# Designing a nanobody against a Streptosporangiales monooxygenase family protein

The target is an antibiotic biosynthesis monooxygenase family protein from Streptosporangiales, or possibly one domain of it. Its site combines a helical surface, bearing both hydrophobic and charged side chains, with a neighbouring loop.

Target sequence: MIAVTRFTVPAEEAESFTGQARSVLTALETMPGHDGGRLARAMDDQDLWLMITEWEGAGFYRRALSNFEVRMAILPLMTYMINEPGAYEPV

Starting nanobody: QVQLVESGGGLVQAGGSLRLSCAASGSIDDGDFYGWYRQAPGKQRELVAAIDSDDDAFYADSVKGRFTLSRDNAKNTVYLQMNSLKPEDTAVYYCNVFDDKPYWGQGTQVTVSS

Folding the sequences together gives this model.
């Protein structure tokens, strides 16, 4: 299972955002079923960011999002998140 | 799909109280965690408070001790009790829930007069 979250981040906030996004990845990394994670910025749009994580299944991802430390790390990022589907099945 | 409807905003004098409600509908089940955010004119939206399914709550330092977050699982509703209101609490208050993507309400205006 693949989770994809995109963010719109003003350039002046990029350093703070990066630290917060890395904290999310670190918290998710400790969760059962975690299979990888990456943070990236779009090459042709400096305000567009991508977080991608991989999970053994959708249940593992949902349980990870319910963890208190993960939720606390996500709260500051919510204002940047693009409202779009984030959960994908590998084909 | 998730739909969020905020209510309870209004005009209040400094030192007064308001209770905000966020009613959720749609496919919201286990692991729900709700946040209240606010945005004052010309400022970025900021986190105010958040509560999980176990009623563990977080509060921003600026509201700690004055605001209380609670939830009613039977109604899929969260409440933000705001006491000792100050003019700097004036903002549009937004309810949020995160599932596989963020869901936001339309906002409710809170205005605190001096």
């Amino acid at each position: 299972m693949i989770a994809v979250t995109r963010f719109t981040v003003p350039a002046e906030e990029a350093e703070s955002f990066t630290g917060q996004a890395r904290s999310v990845l670190t918290a998710l990394e400790t969760m059962p079923g975690h299979d990888g994670g990456r943070l990236a910025r779009a090459m042709d749009d400096q305000d567009l960011w991508l977080m991608i994580t991989e999970w053994e299944g959708a249940g593992f991802y949902r349980r990870a999002l319910s963890n208190f430390e993960v939720r606390m790390a996500i709260l500051p990022l919510m204002t940047y998140m693009i409202n779009e589907p984030g959960a994908y099945e590998p084909v | 799909q998730v739909q969020l409807v905020e209510s309870g905003g209004g005009l209040v004098q400094a030192g007064g109280s308001l209770r905000l409600s966020c009613a959720a509908s749609g496919s919201i089940d286990d692991g729900d965690f709700y946040g209240w955010y606010r945005q004052a004119p010309g400022k970025q939206r900021e986190l105010v408070a958040a509560i999980d399914s176990d009623d563990d709550a977080f509060y921003a330092d600026s509201v700690k001790g004055r605001f209380t977050l609670s939830r009613d699982n039977a109604k899929n509703t969260v409440y933000l009790q705001m006491n000792s209101l100050k003019p700097e609490d004036t903002a549009v208050y937004y309810c949020n829930v995160f599932d596989d993507k963020p869901y936001w309400g339309q906002g409710t205006q809170v205005t605190v007069s001096s």

Numbering runs sequentially along each chain, without an antibody scheme. At the start, binder framework residues Y37, R45, L47 and W104 cover target L75, M78 and T79, while CDR3 reaches the target loop. All structures and outcomes here are computed, so even plausible effects on binding remain unmeasured. Each candidate is built on the current lead, the best design so far, and compared with it.

## D100S

Binder D100, in CDR3, only grazes target E84, P85, G86 and A87. What does serine do here?

Prediction: The mutation is predicted to be advantageous and is carried forward. S100 brushes target Y61, L65, G86 and A87, and binder K101 gains a hydrogen bond to target N83. Aspartate's short side chain may have held its charge unfavourably near target E84.

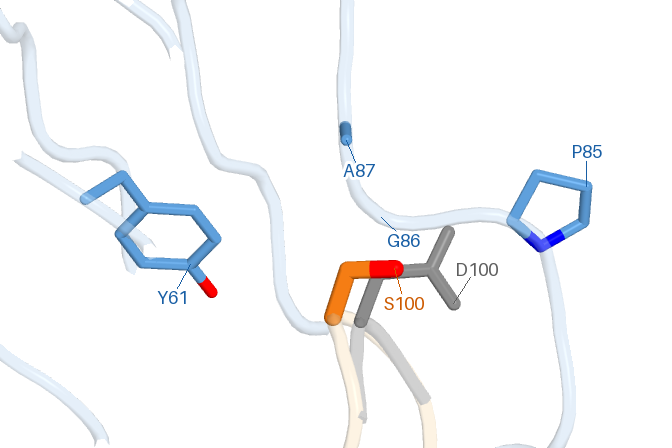
D100S, with the old side chain gray, the new one orange, and target Y61, P85, G86 and A87 blue. Here and below, any dashes link polar atoms that lie close in one sampled model; the text goes by what most predictions agree on, which may be fewer bonds.

## F98L

In CDR3, binder F98 rests against target L65, M78 and M81. How does leucine compare?

Prediction: Leucine is expected to be damaging, so F98 stays. L98 contacts target I74 and M78 and makes a backbone hydrogen bond to R71, but binder K101 and P102 lose their contacts with target N83. Leucine probably cannot span the patch as the ring does.

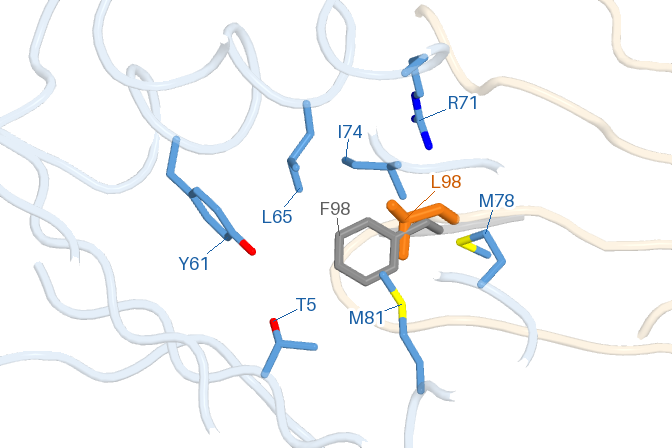
F98L among target L65, R71, I74, M78 and M81.

## D99F

Binder D99, also in CDR3, has no stable target contact. What follows from placing phenylalanine there?

Prediction: The computed effect is damaging, and the current lead stands. F99 finds no stable partner either, so the contacts leave this result unexplained.

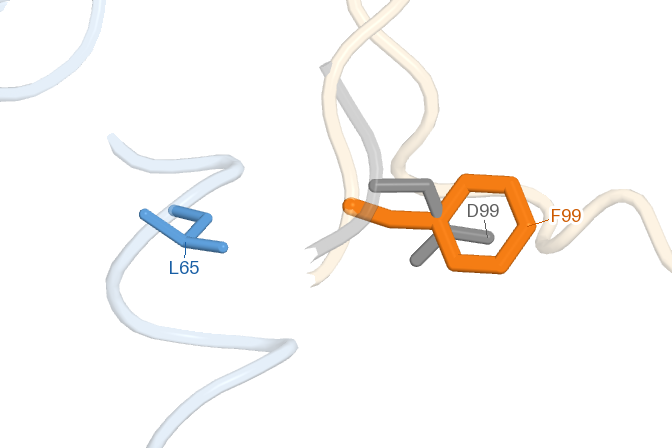
D99F beside target L65.

## F98Y

What happens when binder F98, lying against target L65, M78 and M81, gains a hydroxyl?

Prediction: Tyrosine is predicted to be damaging and is dropped. It keeps those contacts and adds target I74, while binder P102 loses target N83. A polar hydroxyl may sit poorly in this hydrophobic patch.

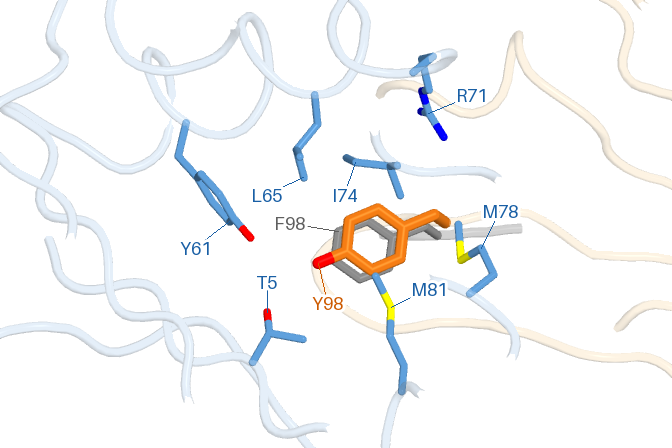
F98Y with target L65, I74, M78 and M81.

## D30N, D32L and K101R

In the binder's CDR1, D30 has no stable contact and D32 skims target R71. In CDR3, K101 hydrogen-bonds to target N83 and leans on E84. How does a candidate with all three mutations fare?

Prediction: The combination is predicted to be advantageous and becomes the current lead. R101 keeps the bond to target N83, adds bonds to the N83 and E84 backbone, and lies against E84 and P85. Binder N30 and L32 make no lasting contact, W104 gains target T79, and binder F33 loses target L75. Arginine's multiple hydrogen-bond donors plausibly suit the loop, though this candidate isolates no single mutation.

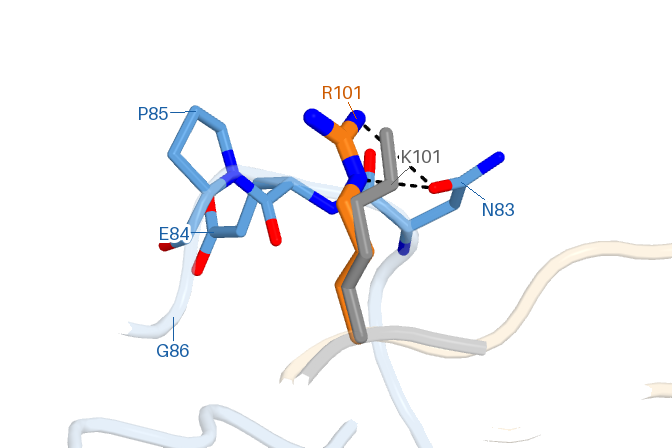
K101R beside target N83, E84, P85 and G86.

## R101Y

Binder R101 now hydrogen-bonds to target N83 and E84 and touches P85. What is the effect of tyrosine?

Prediction: It is expected to be strongly damaging, and R101 remains. Y101 holds only target P85, and binder P102 loses target N83. The lost hydrogen bonds apparently outweigh new contacts elsewhere with target E13, R71 and L75.

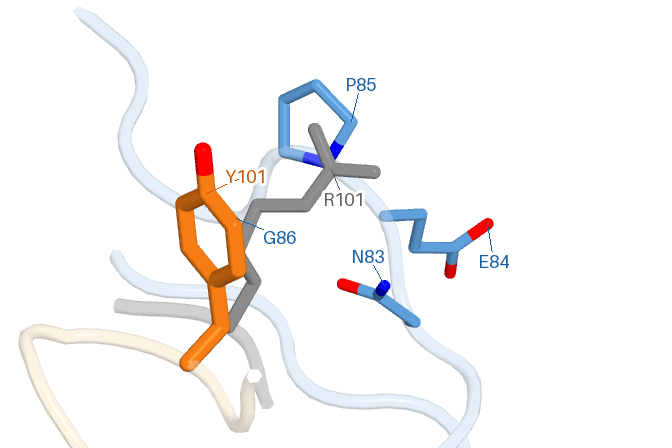
R101Y alongside target N83 through G86.

## F98V

Suppose valine replaces binder F98, which bridges target L65, M78 and M81. What results?

Prediction: Valine is predicted to be severely damaging and is discarded. No reliable binding pose emerges, so its contacts are unknown. It may simply be too short to fill the ring's space.

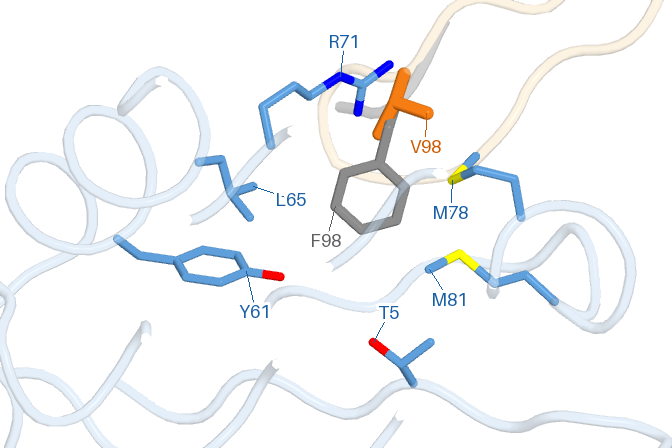
F98V shown with target Y61, L65, M78 and M81.

## R101S

How does small, polar serine perform in place of binder R101, the partner of target N83, E84 and P85?

Prediction: A strongly damaging effect is computed, leaving the current lead unchanged. S101 bonds only to the backbone of target G86. The binder gains contacts with target Y61 and L75, but its P102 loses target N83. Serine probably lacks the reach and donors to reproduce arginine's network.

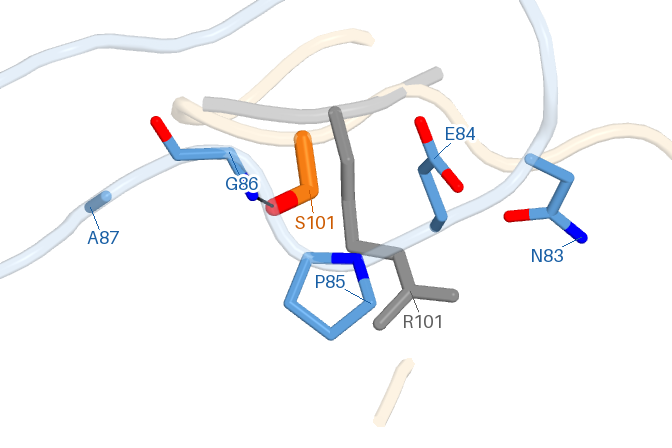
R101S next to target N83 through A87.

## P102F

Binder P102, in CDR3, nestles against target M81, I82 and N83. What does phenylalanine bring?

Prediction: This mutation is predicted to be highly damaging and is not kept. F102 touches target M78, M81 and N83 but misses I82, and binder F98 loses target M81. The bulky ring may crowd its neighbour, and proline's rigidity may help shape CDR3.

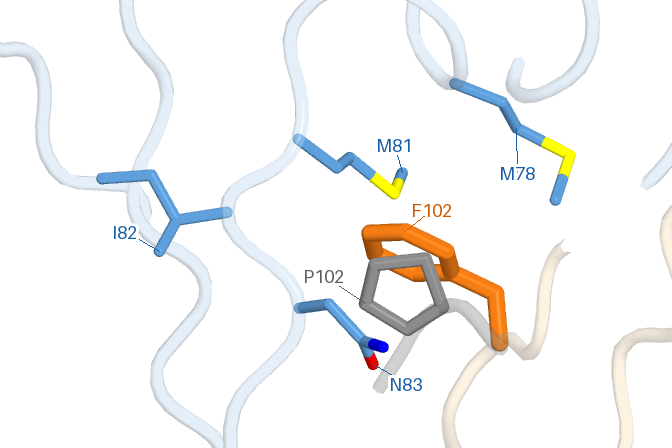
P102F with target M78, M81, I82 and N83.

## D99W

Binder D99 still lacks a stable partner on the target. How does tryptophan fare there?

Prediction: Tryptophan is expected to be strongly damaging, so D99 stays. W99 meets target R62 and A87, and binder S100 settles against target G86, gains that do not explain the outcome. Perhaps this position suits a charged side chain better than a large aromatic one.

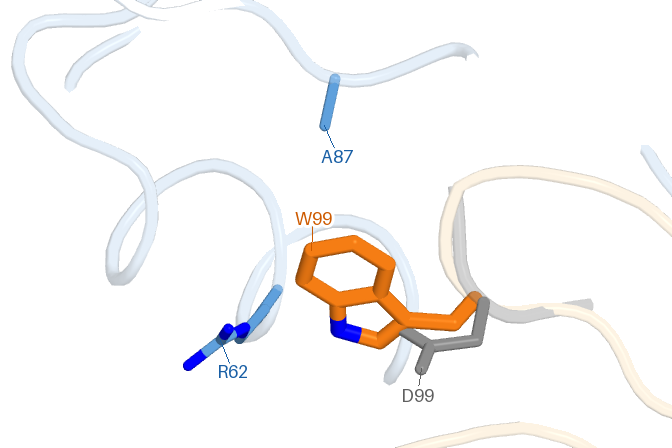
D99W near target R62 and A87.

## S100P

Binder S100 lightly touches target Y61, L65, G86 and A87. What if it becomes proline?

Prediction: Proline is predicted to be very damaging, and serine is retained. P100 only grazes target R62 and L65. Proline restricts the backbone and removes an amide hydrogen, which could distort CDR3 here.

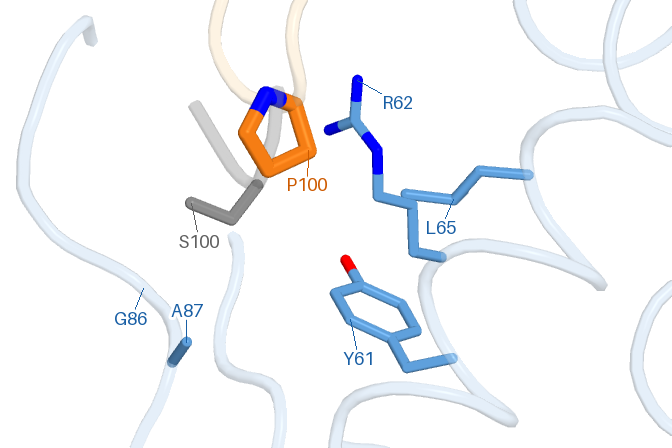
S100P amid target Y61, R62, L65, G86 and A87.

## R101H

Histidine can also donate hydrogen bonds. How does it compare with binder R101 against target N83, E84 and P85?

Prediction: The modelled effect is strongly damaging, so arginine stays. H101 keeps its contacts with target E84 and P85, including the bond to the E84 backbone, but neither it nor binder P102 holds target N83. This suggests that N83 is an important anchor.

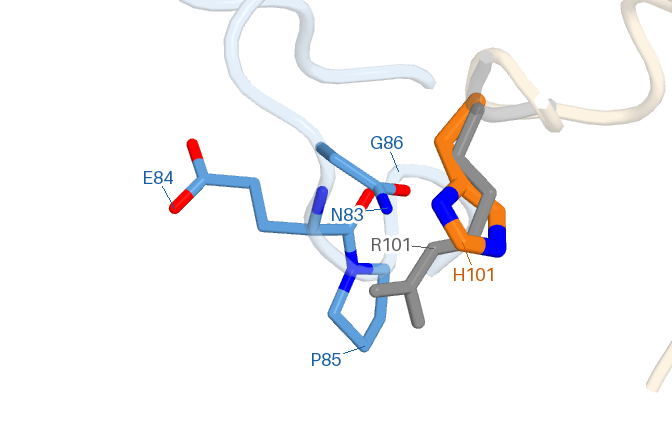
R101H beside target N83, E84, P85 and G86.

## D29E, N96F and P102V

Binder D29, in CDR1, forms a salt bridge with target R62. In CDR3, N96 touches target M78, and P102 touches target M81, I82 and N83. What happens when all three change?

Prediction: Together they are predicted to be severely damaging, and none is kept. E29 loses the salt bridge, and V102 trades target I82 and N83 for M78. Binder F96 and F33 gain target L75, and binder F98 gains target I74. Extra hydrophobic contact seemingly cannot offset the losses, although no one mutation can be blamed.

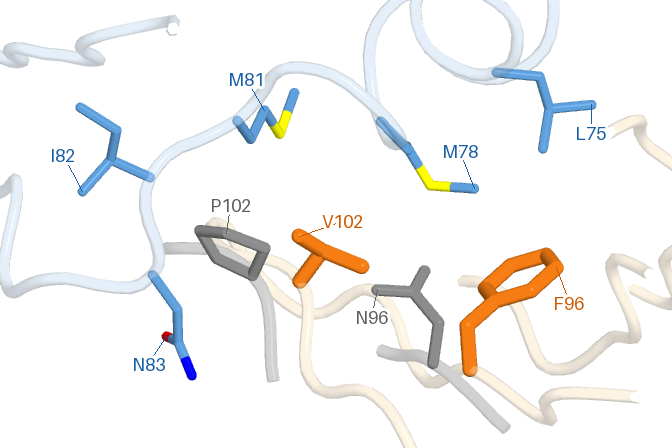
P102V and N96F with target L75, M78, M81, I82 and N83.

## D99N, R101M and P102L

Binder D99 has no stable partner, while R101 and P102 together cover target M81 through P85. How does this less charged CDR3 fare?

Prediction: The set is expected to be highly damaging, and the current lead stands. N99 skims target L65, M101 keeps only target P85, and L102 touches target M78 and M81. Binder F98 and W104 lose target M81 and T79, respectively. Methionine cannot supply arginine's hydrogen bonds, a likely contributor that this candidate does not isolate.

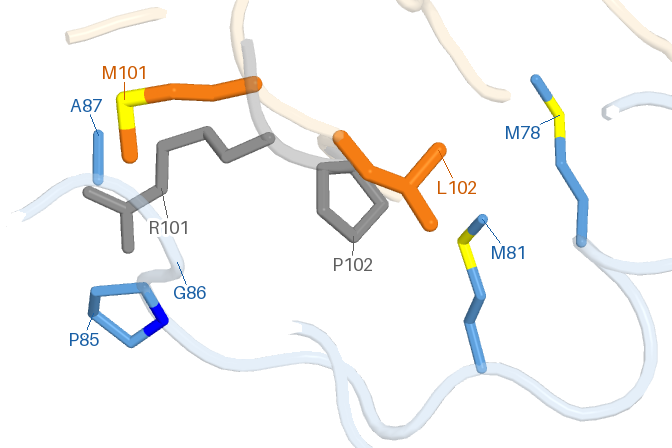
R101M and P102L, with the old binder laid onto the new pose, near target M78, M81 and P85.

## F33Y

Binder F33, in CDR1, lies against target R71. What does an added hydroxyl do here?

Prediction: Tyrosine is predicted to be advantageous and joins the current lead. Y33 hydrogen-bonds to the backbone of target L65 and contacts L65, R71, I74 and L75. Binder D56 also gains packing and a salt bridge with target R71. The hydroxyl probably anchors the ring against the helical surface.

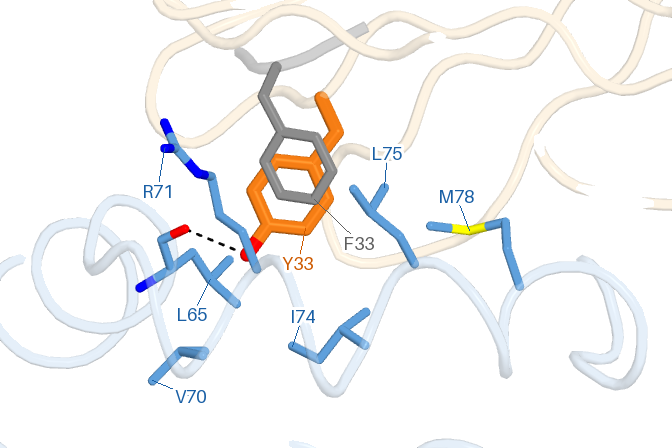
F33Y among target L65, R71, I74 and L75.

## S100E

Binder S100 now just brushes target Y61, G86 and A87. What is the effect of glutamate?

Prediction: An advantageous effect is computed, and E100 is carried forward. It rests on target Y61 and forms a salt bridge with R62. Binder Y33 and Y103 gain target M78 and N83, respectively, while binder D56 keeps its salt bridge to target R71 but loses the packing. Glutamate's extra length probably reaches a positive partner that the original aspartate did not.

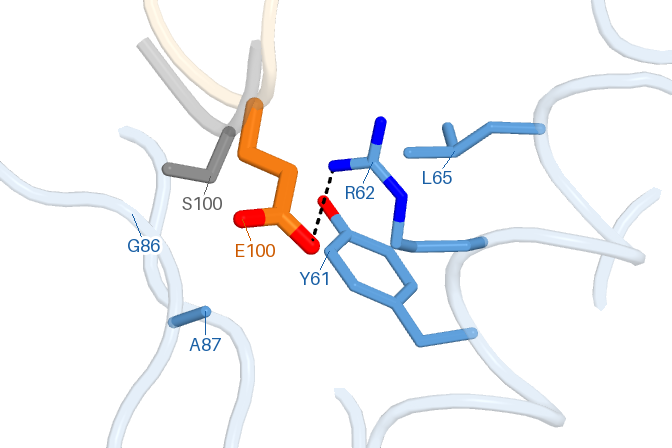
S100E with target Y61, R62, L65, G86 and A87.

## L32N

In the current lead, binder L32 of CDR1 has come to rest on target R62 and L65. How does asparagine compare?

Prediction: It is predicted to be strongly damaging, so L32 remains. N32 makes no stable contact, binder Y33 loses its hold on target L65, and binder N30 loses its backbone bond to target R62, although other contacts form with target R62 and S66. Leucine's hydrophobic side chain likely helps seat CDR1.

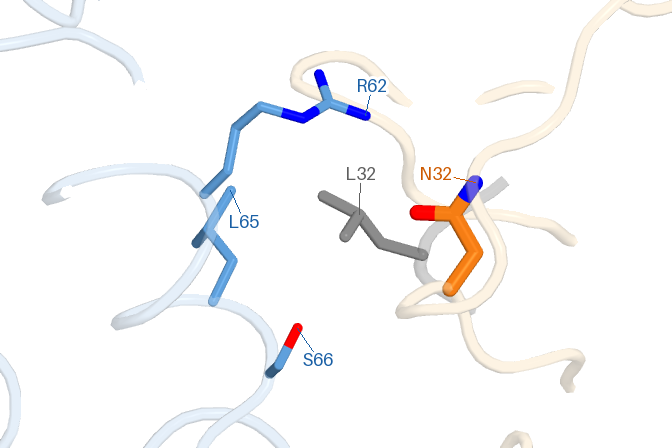
L32N near target R62, L65 and S66.

## What this target wants

The best design carries D30N, D32L, F33Y, D100E and K101R. It is predicted to bind far better than the start, with a confidently modelled interface.

Final nanobody: QVQLVESGGGLVQAGGSLRLSCAASGSIDNGLYYGWYRQAPGKQRELVAAIDSDDDAFYADSVKGRFTLSRDNAKNTVYLQMNSLKPEDTAVYYCNVFDERPYWGQGTQVTVSS

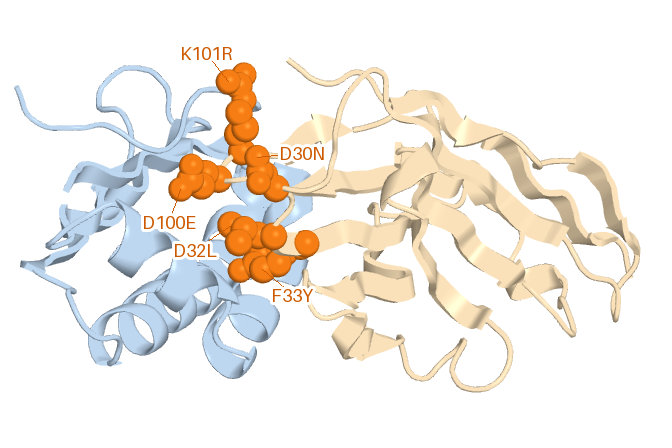
The final complex, with the target pale blue, the binder pale orange, and side chains that differ from the start as orange spheres.

The predictions favor a hydrophobic centre, with binder F98 over target L65, M78 and M81, and binder Y37 and W104 over target M78 and T79. In CDR1, they favor leucine at 32 and a tyrosine at 33 that can bond to the target backbone. Along the target loop, they favor a long hydrogen-bond donor, binder R101, beside a compact P102, both engaging target N83. Acidic side chains complete the modelled interface, with binder D99 and E100 facing target R62, and binder D52 and D56 facing target R71.

In the binder, the predictions argue against shrinking or hydroxylating F98, replacing R101, placing aromatics at 99 or 102, putting proline at 100, or putting asparagine at 32. Added contacts seem to count for little when they cost the hold on target N83 or L65.